Editing an antibody Fv against a Niastella AraC/XylS-type protein

The target is an HTH araC/xylS-type domain-containing protein from Niastella, possibly just one domain of it.

Target sequence: MKKQTRATTDLEKVVKARDIIDQEFYKPITLEYLSRRVGMSPKKLAIAFPQKYYQSIQKYLIMSRALTGMQLLLETKLPIYEIAWETGYTVTRPFSTMFKKVTGRAPSKWRKVQLSNPPGTIPYIMLDR

Starting heavy chain (HC) and light chain (LC), each numbered sequentially: VH: EVQLQESGPSLVKPSQTLSLTCSVTGDGNPTNFQSWIRKFPGNKLEYMGYILSKTTTYYHPSLKSRISITRDTSKNQYYLQLNSVTTEDTATYYCARLGMSYWGQGTSVTVSS VL: DIVLTQSPATLSVTPGDSVSLSCRASQSEDEFFHWYQQKSHESPRLLIKYLSQLNSGIPSRFSGSGSGTDFTLSINSVETEDFGMYFCQQRESDPRTFGGGTKLEIK

In silico complex, binder last:
């Protein structure tokens, strides 16, 4: 067995929480789950994460899912229910509601607008991250 | 910045299985969607397929009977398996993100006795 | 499958020339149309996405245009770093397909 990494600072644990969200956003992620994974109490993590990333854990998760949905909408012809499923939603309606809150448009309409817009409307490096 | 690196054998015998690995490193990236592309001698490119984060796959119809694209999320690695190869599978193989803005360096594979 | 026919197969030019590379699709295409560059000993690089949008970091001397079945990559005042292969790609229909390429070489 490999030796465990030595104890990390609170900042390093918060960074690890962000990394877990970046890699696992399509799964159920709770504060309790993240807290166990990084070794920080739920209360402390919920306070420290926004201090580092200027948004709550939940908002960060929602944004990660929305950005992934945007990528799939632009880069595939997948139906909305498959995109919802790939971003962590078991049904389409909650995904569409979240997506509209983040982008201002329902997924199908957002796709149409983005594909017809002139250059420079969305930084493609952000979407292909 | 995300970085991709292909690895695997450079020589495979006909009728064997070609197995390649794509290792992904770099900044945290909210999407882990990968493509495989190959370039034949003569500079022809073929899009082989992709895998999404929940193991949903798309395969080129001409390859569907013998291709498999899989992933290991714990290692951030993606795999291409191509069964029953022939000399016509000789190519440079690339992994890339689904949007194809980021490509690996490519790995050259020769299928020969 | 959508066939993309690129012409010319080879284009010989002097640095400073302006050039246009053609890609013709076997069926009418939508905005899911892209261009790549591949220099010797390098991986392909995305130049133009969605018909006419420059990818991040691509010089403005590159531009894309077209509609229906006819698409063009233009390079205004070719530089020595621009020599290499150019490929068009459609992603509107599965399988995604590439054109056969145009080689841009020094005259």
């Amino acid at each position: 067995m490999k030796k465990q990494t030595r104890a990390t600072t609170d900042l390093e644990k918060v960074v690890k929480a962000r990394d877990i969200i970046d890699q696992e956003f399509y799964k159920p992620i709770t504060l309790e789950y993240l807290s166990r994974r990084v070794g920080m109490s739920p209360k402390k993590l919920a306070i420290a994460f926004p201090q580092k990333y200027y948004q709550s854990i939940q908002k960060y998760l929602i944004m990660s899912r929305a950005l992934t949905g945007m990528q799939l909408l632009l880069e595939t012809k997948l139906p909305i229910y498959e995109i919802a499923w790939e971003t962590g939603y078991t049904v389409t309606r909650p995904f569409s509601t979240m997506f509209k809150k983040v982008t201002g448009r329902a997924p199908s309409k957002w796709r149409k607008v983005q594909l017809s817009n002139p250059p420079g409307t969305i930084p493609y490096i952000m979407l292909d991250r | 910045e995300v970085q991709l690196q292909e690895s695997g054998p450079s020589l495979v015998k006909p009728s064997q299985t070609l197995s390649l690995t794509c290792s992904v490193t770099g900044d945290g990236n909210p999407t882990n969607f990968q493509s495989w592309i190959r370039k034949f001698p003569g500079n022809k490119l073929e899009y082989m397929g992709y895998i999404l984060s929940k193991t949903t796959t798309y395969y080129h119809p001409s390859l569907k009977s013998r291709i498999s694209i899989t992933r290991d999320t714990s290692k951030n690695q993606y795999y291409l398996q191509l069964n029953s190869v022939t000399t016509e599978d000789t190519a440079t193989y690339y992994c890339a993100r689904l949007g194809m803005s980021y490509w690996g360096q490519g790995t050259s594979v020769t299928v020969s006795s | 499958d959508i066939v993309l026919t690129q012409s010319p197969a080879t284009l010989s030019v002097t640095p400073g020339d302006s050039v246009s590379l053609s890609c013709r699709a076997s069926q009418s295409e939508d905005e899911f149309f892209h261009w790549y560059q591949q220099k010797s000993h390098e991986s392909p690089r995305l130049l133009i996405k969605y018909l006419s949008q420059l990818n991040s970091g691509i010089p403005s001397r590159f531009s894309g245009s077209g509609s229906g079945t006819d698409f063009t990559l233009s390079i205004n005042s070719v530089e020595t770093e621009d020599f290499g292969m150019y490929f068009c790609q459609q992603r509107e229909s599965d399988p995604r397909t590439f054109g056969g390429g145009t080689k841009l070489e020094i005259k």

All structures and binding outcomes described here are computed, not measured.

1. With HC S53→N/K54→E, the design is predicted to bind far worse than the start. In CDR-H2, S53 and K54 both lie against the target's Y26 and hydrogen-bond to its E86, and K54 also bonds to the backbone of target W85. The variant has no reliable placement on the target, so its contacts are unknown. Putting a negative charge beside E86 is a plausible cause, although the edits are not separated here. The start remains the working design.

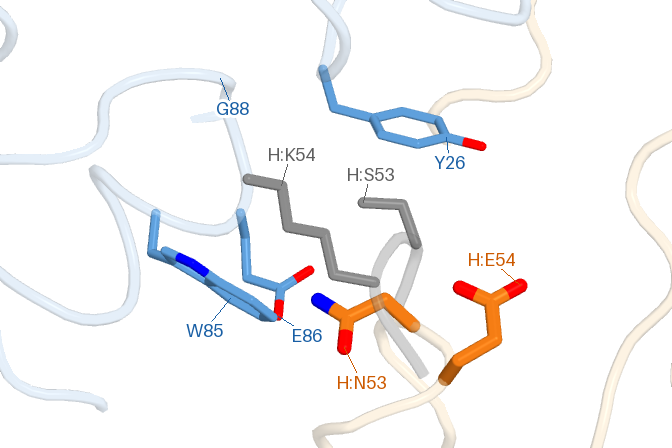
HC S53→N/K54→E laid onto the earlier pose near target Y26, W85 and E86, with old side chains gray, new ones orange and target residues blue. Only one of the repeated predictions is pictured each time, with dashes for its possible hydrogen bonds; some don't hold up in repeat predictions, and the text doesn't count them.

2. The modelled interaction gets much weaker with HC K54→W/M100→Y. The first edit replaces the flexible lysine beside target Y26, W85 and E86 with a rigid, uncharged double ring. The second puts an aromatic at a CDR-H3 position that has no consistent contact with the target. No dependable binding geometry emerges to show which edit matters more, and both are dropped.

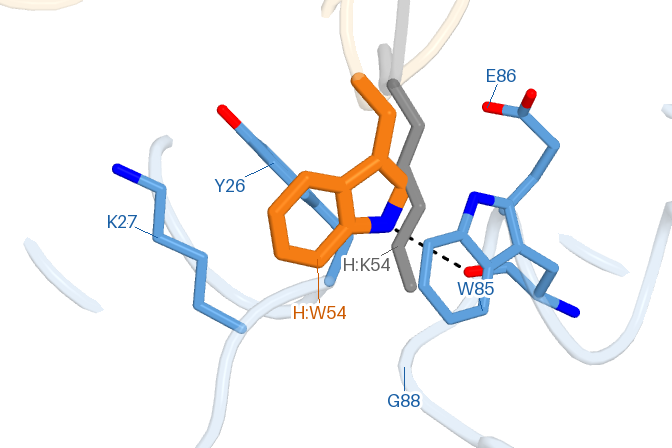
HC K54→W beside target Y26, K27, W85 and E86.

3. HC S53→R/L98→F underperforms the working design in silico. S53 is a small hydrogen-bonding partner for target E86, while L98 in CDR-H3 rests against target E75 and T76. Arginine might seem a good match for a glutamate, but both replacements add bulk where the chains already meet, which may crowd the interface. The variant's position is too uncertain to confirm this, and neither edit is kept.

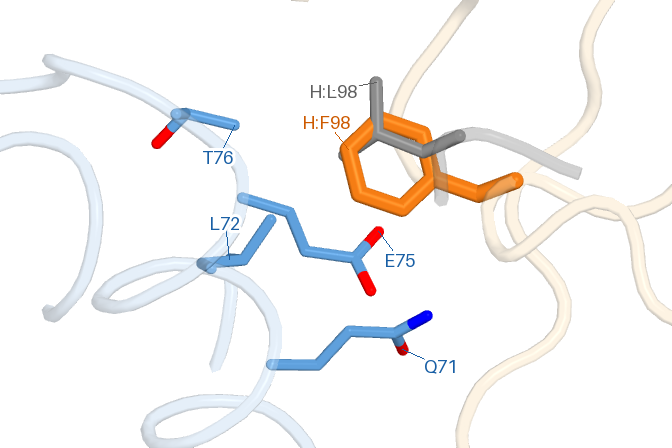
HC L98→F with target Q71, L72, E75 and T76.

4. Computed binding goes down steeply with the single edit HC G99→L. This CDR-H3 glycine hydrogen-bonds to target E75 through its backbone, and with leucine there the complex can no longer be modelled with confidence. Glycine allows a close approach and backbone angles that other residues find difficult, so a branched side chain probably obstructs the approach or reshapes the loop. G99 stays.

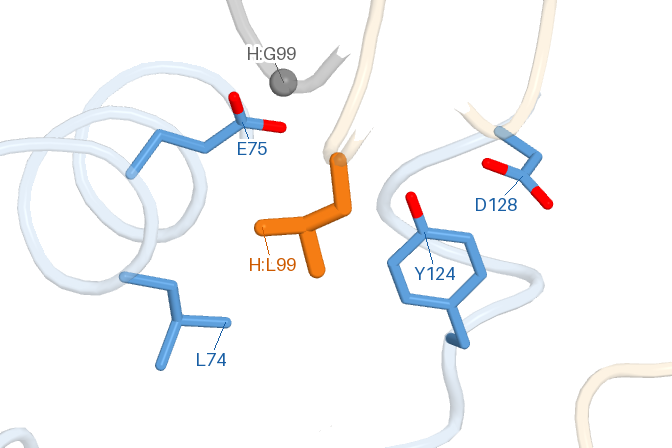
HC G99→L near target L74, E75, Y124 and D128.

5. HC N32→D is predicted to be harmless, though it brings no gain. The CDR-H1 asparagine has no lasting contact with the target, and the similarly sized aspartate only grazes target Q71. Elsewhere, HC Y102 loses touch with target D128 and LC Q53 with target P119, which suggests that these contacts near the target's C-terminus contribute little. The working design is unchanged.

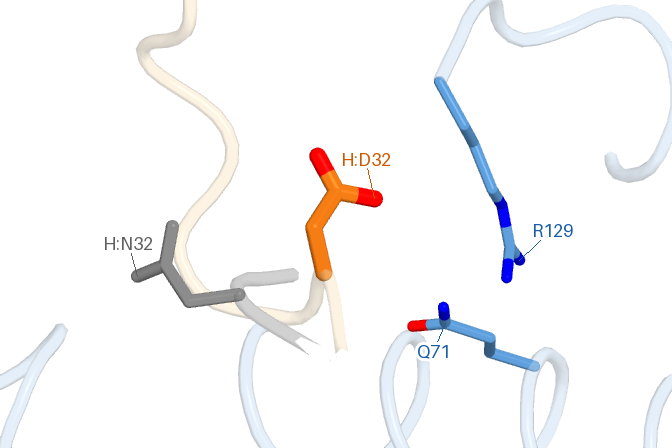
HC N32→D near target Q71 and R129, with the old binder laid onto the new pose.

6. The pair HC P30→S/L98→R is predicted to be very harmful. P30 only brushes target D22, but as a proline it may stiffen CDR-H1. At position 98, a long, charged side chain replaces the leucine lying against target E75 and T76. The model gives no trustworthy arrangement of the complex, so there is no evidence that arginine pairs with E75. Both replacements of L98 have now accompanied predicted losses, but each came with another edit. This pair is discarded.

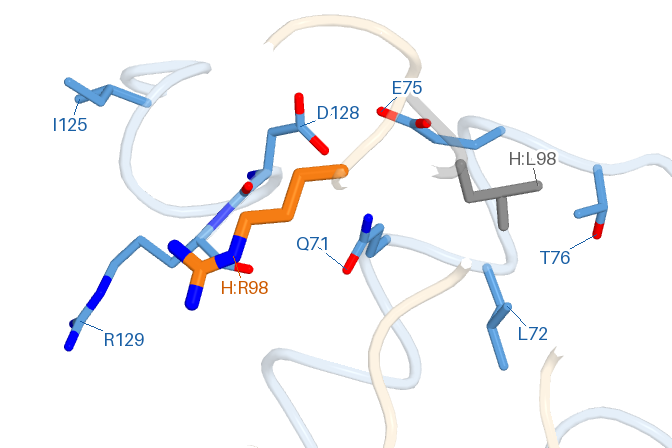
HC L98→R laid onto the earlier pose, near target Q71, L72, E75, T76 and D128.

7. HC Y102→Q leaves computed binding about level. The CDR-H3 tyrosine leans against target D128, whereas glutamine finds no regular partner. As in design 5, that contact disappears at no clear cost, so it appears dispensable. With nothing gained, the working design retains Y102.

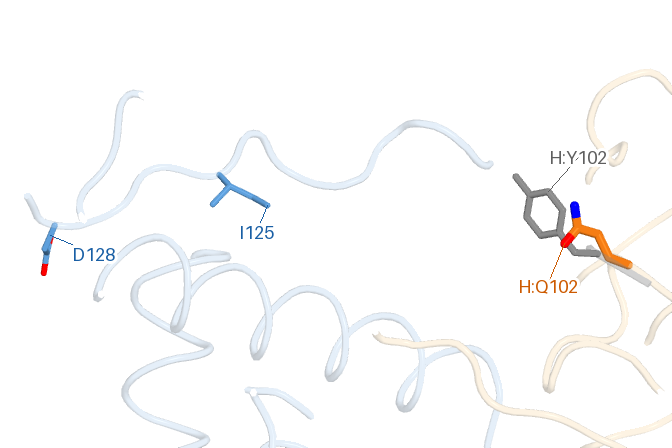
HC Y102→Q beside target I125 and D128.

8. A design carrying HC L52→W is predicted to bind much worse. L52 in CDR-H2 fits against target L72 and E86, a suitable place for a medium-sized hydrophobic side chain. With tryptophan, the Fv finds no convincing position on the target. The likely explanation is that the large indole ring does not fit the space that leucine fills, and the edit is rejected.

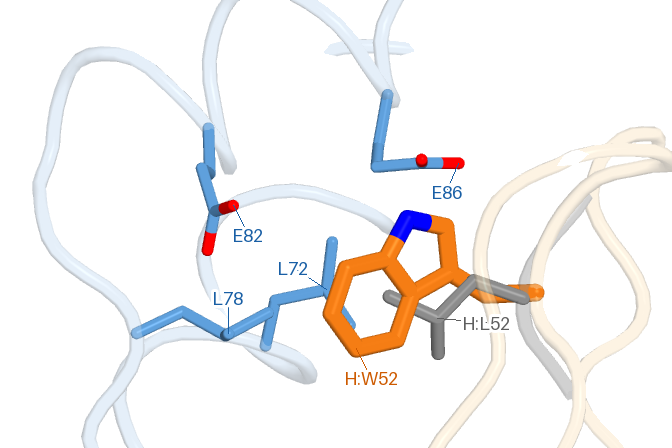
HC L52→W laid onto the earlier pose, among target L72, L78, E82 and E86.

9. HC T57→R is predicted to be helpful. Neither threonine nor arginine at this CDR-H2 position touches the target consistently, and the only other change is that LC Q53 parts from target P119. The contacts therefore do not explain the gain. One possibility is a longer-range attraction between the new positive charge and target E82 and E86. This variant becomes the working design.

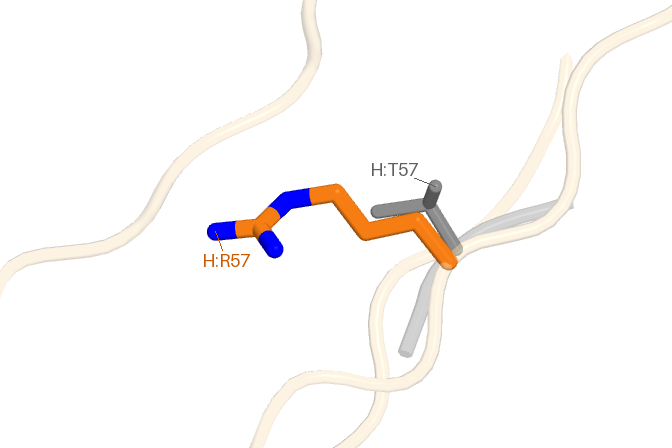
HC T57→R, with no target residue close enough to be drawn.

10. The modelled interaction gets much stronger with HC S53→N/LC F32→W. In CDR-L1 of the working design, F32 contacts target K77 and L115. Tryptophan keeps both and also reaches target L74 and T76, so its broader ring plausibly covers this partly hydrophobic surface better. HC N53 preserves the contact with target Y26 and the bond from its own backbone to E86, but gives up serine's other hydrogen bonds to E86. The contacts point toward tryptophan, although no design isolates it. The presence of N53 here also suggests that K54→E was the main problem in design 1. Both edits join HC R57 in the new working design.

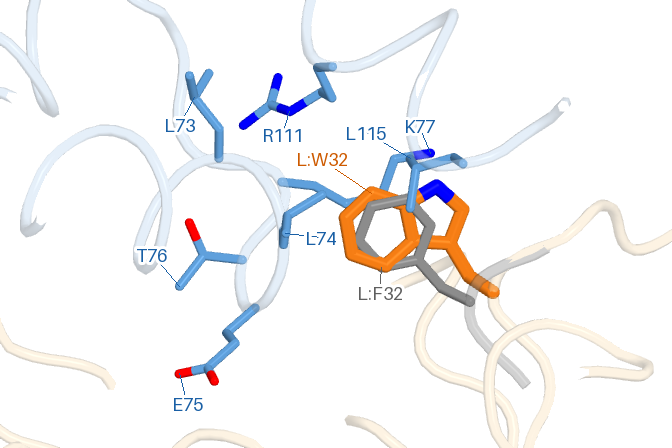
LC F32→W with target L74, T76, K77 and L115.

11. HC Y50→V makes no clear difference to predicted binding. This CDR-H2 tyrosine only skims target T76 and L78, and the shorter valine loses even that. Nearby, HC R57 gains a salt bridge to target E82 and HC T55 a hydrogen bond to E86, while LC E92 settles against target K77. In exchange, HC K54 loses its packing against E86, HC T55 its bond to W85, and HC T56 its contact with L78. These changes may roughly cancel, and the edit is not carried forward.

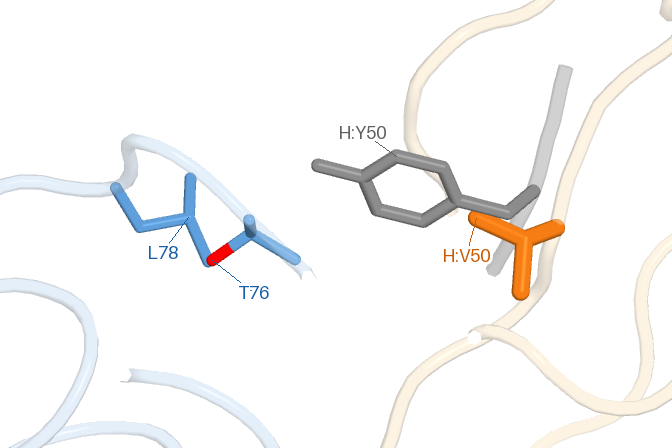
HC Y50→V near target T76 and L78.

12. Tried alone, HC K54→W underperforms the working design in silico. Tryptophan keeps the lysine's contacts with target Y26, W85 and E86, including the hydrogen bonds involving backbone atoms, and adds a contact with target K27. However, HC T55 loses its bonds to W85 and E86, and HC F33 loses target Q71. The ring may disturb its neighbours, and like the glutamate in design 1 it removes a positive charge near E86. An extra contact at the edited position can come at a cost elsewhere, and K54 is retained.

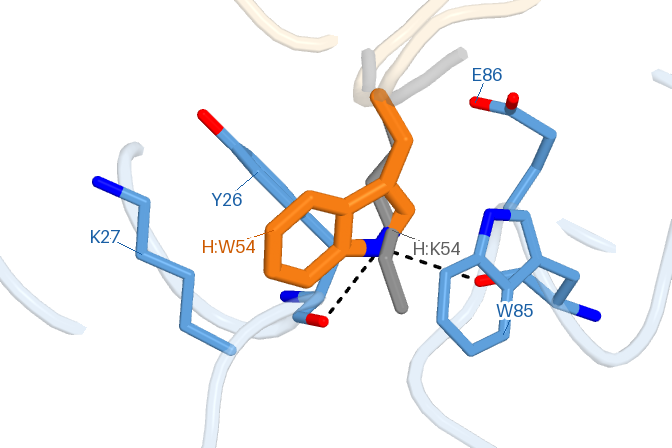
HC K54→W with target Y26, K27, W85 and E86.

13. With HC N29→I/L52→I, computed binding goes down sharply. N29 in CDR-H1 has no persistent target contact, whereas I29 meets target Y60, S64 and L67. I52 still touches target L72 and E86, as leucine does. The Fv shifts, however, bringing HC N32 to target F25, HC F33 to E75 and LC Q53 to the backbone of N117. HC F33 leaves T68, HC N53 loses its backbone bond to E86, and HC K54 leaves Y26. Either the new hydrophobic contact or the different branching at position 52 could be pulling the Fv from a better fit. Neither edit is adopted.

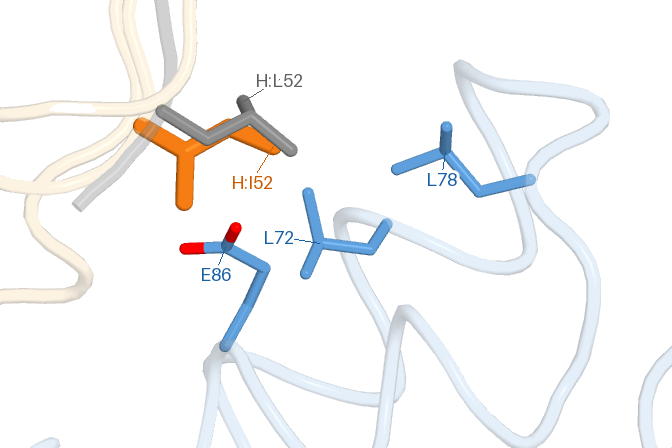
HC L52→I with target L72, L78 and E86.

14. The edit HC F33→I is predicted to be harmful. The CDR-H1 phenylalanine lies across T68, Q71 and L72 on a target helix. Isoleucine loses T68 and makes only glancing contact with the other two. Hydrophobicity alone seems insufficient here, probably because spanning these residues takes the reach and flat face of a ring. The working design keeps F33.

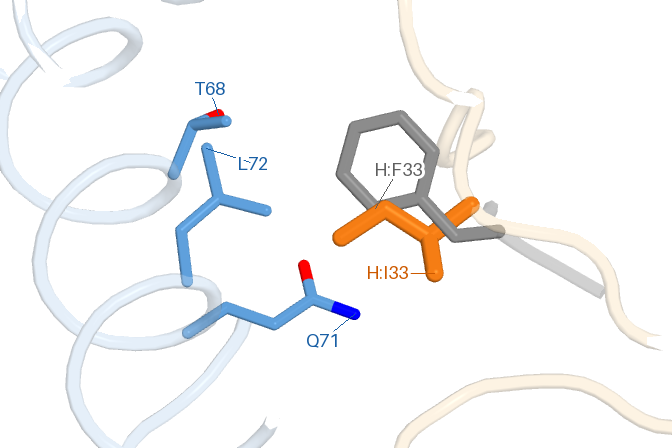
HC F33→I against target T68, Q71 and L72.

15. HC N53→S/T56→I is predicted to bind far worse than the working design. The restored serine makes the same contacts as asparagine, with target Y26 and E86. The change at position 56 is greater. Threonine sits against target L78, E82 and E86 and hydrogen-bonds to both glutamates, while isoleucine touches W85 and E86 without any such bonds. HC T55 also loses its bonds to W85 and E86. Removing the hydroxyl from this polar network is the likelier cause, though the reversion may contribute. Both edits are dropped.

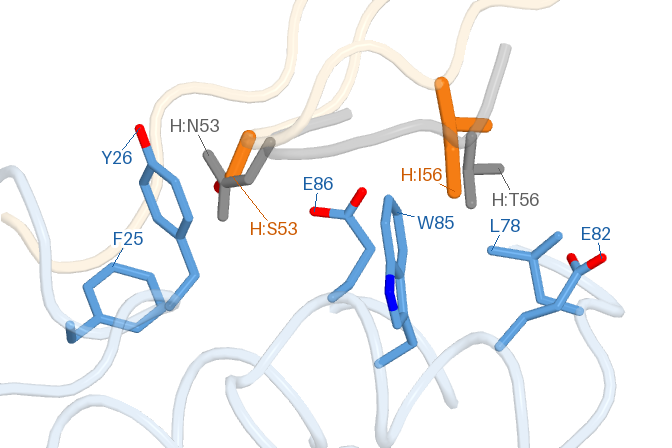
HC N53→S/T56→I near target Y26, L78, E82, W85 and E86.

The best design overall is design 10, which carries HC S53→N/T57→R and LC F32→W. It is predicted to bind far better than the start, and its interface is modelled with confidence.

Final sequences: VH: EVQLQESGPSLVKPSQTLSLTCSVTGDGNPTNFQSWIRKFPGNKLEYMGYILNKTTRYYHPSLKSRISITRDTSKNQYYLQLNSVTTEDTATYYCARLGMSYWGQGTSVTVSS VL: DIVLTQSPATLSVTPGDSVSLSCRASQSEDEWFHWYQQKSHESPRLLIKYLSQLNSGIPSRFSGSGSGTDFTLSINSVETEDFGMYFCQQRESDPRTFGGGTKLEIK

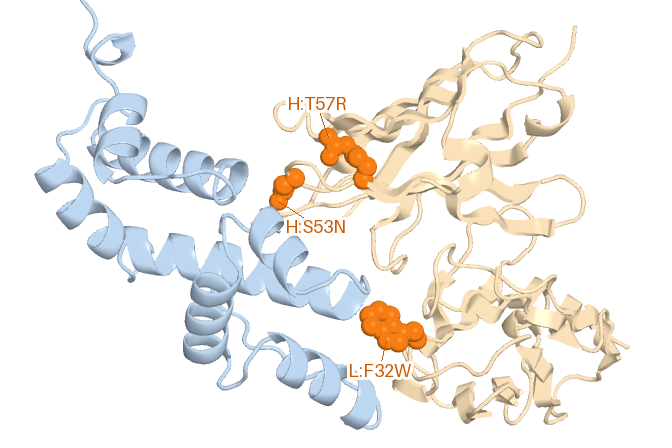
The final complex, with the target pale blue, the binder pale orange and side chains that differ from the start as orange spheres.

Around the target's Y26, E82, W85 and E86, the predictions favor a polar CDR-H2 with its hydrogen bonds intact: asparagine at HC 53, lysine at HC 54 and threonines at HC 55 and 56. Arginine is favored at HC 57, despite having no consistent contact in the final model. The target's T68, Q71 and L72 are best met by the ring of HC F33, with a medium-sized leucine at HC 52 between L72 and E86.

At target E75 and T76, the predictions favor glycine at HC 99 and, less certainly, leucine at HC 98. The surface formed by target L74, T76, K77 and L115 appears to suit a broad aromatic such as LC W32. Around it, LC Y50 and R96 bond to the backbone of target L74 and E75, and LC E92 forms a salt bridge with K77, although none of these three was edited.

The predictions argue against added bulk at HC 52 and 99, an acidic or large aromatic residue at HC 54, a smaller aliphatic at HC 33 and, probably, losing the hydroxyl at HC 56. HC 32, 50 and 102 each tolerate the one edit tried, without a predicted gain.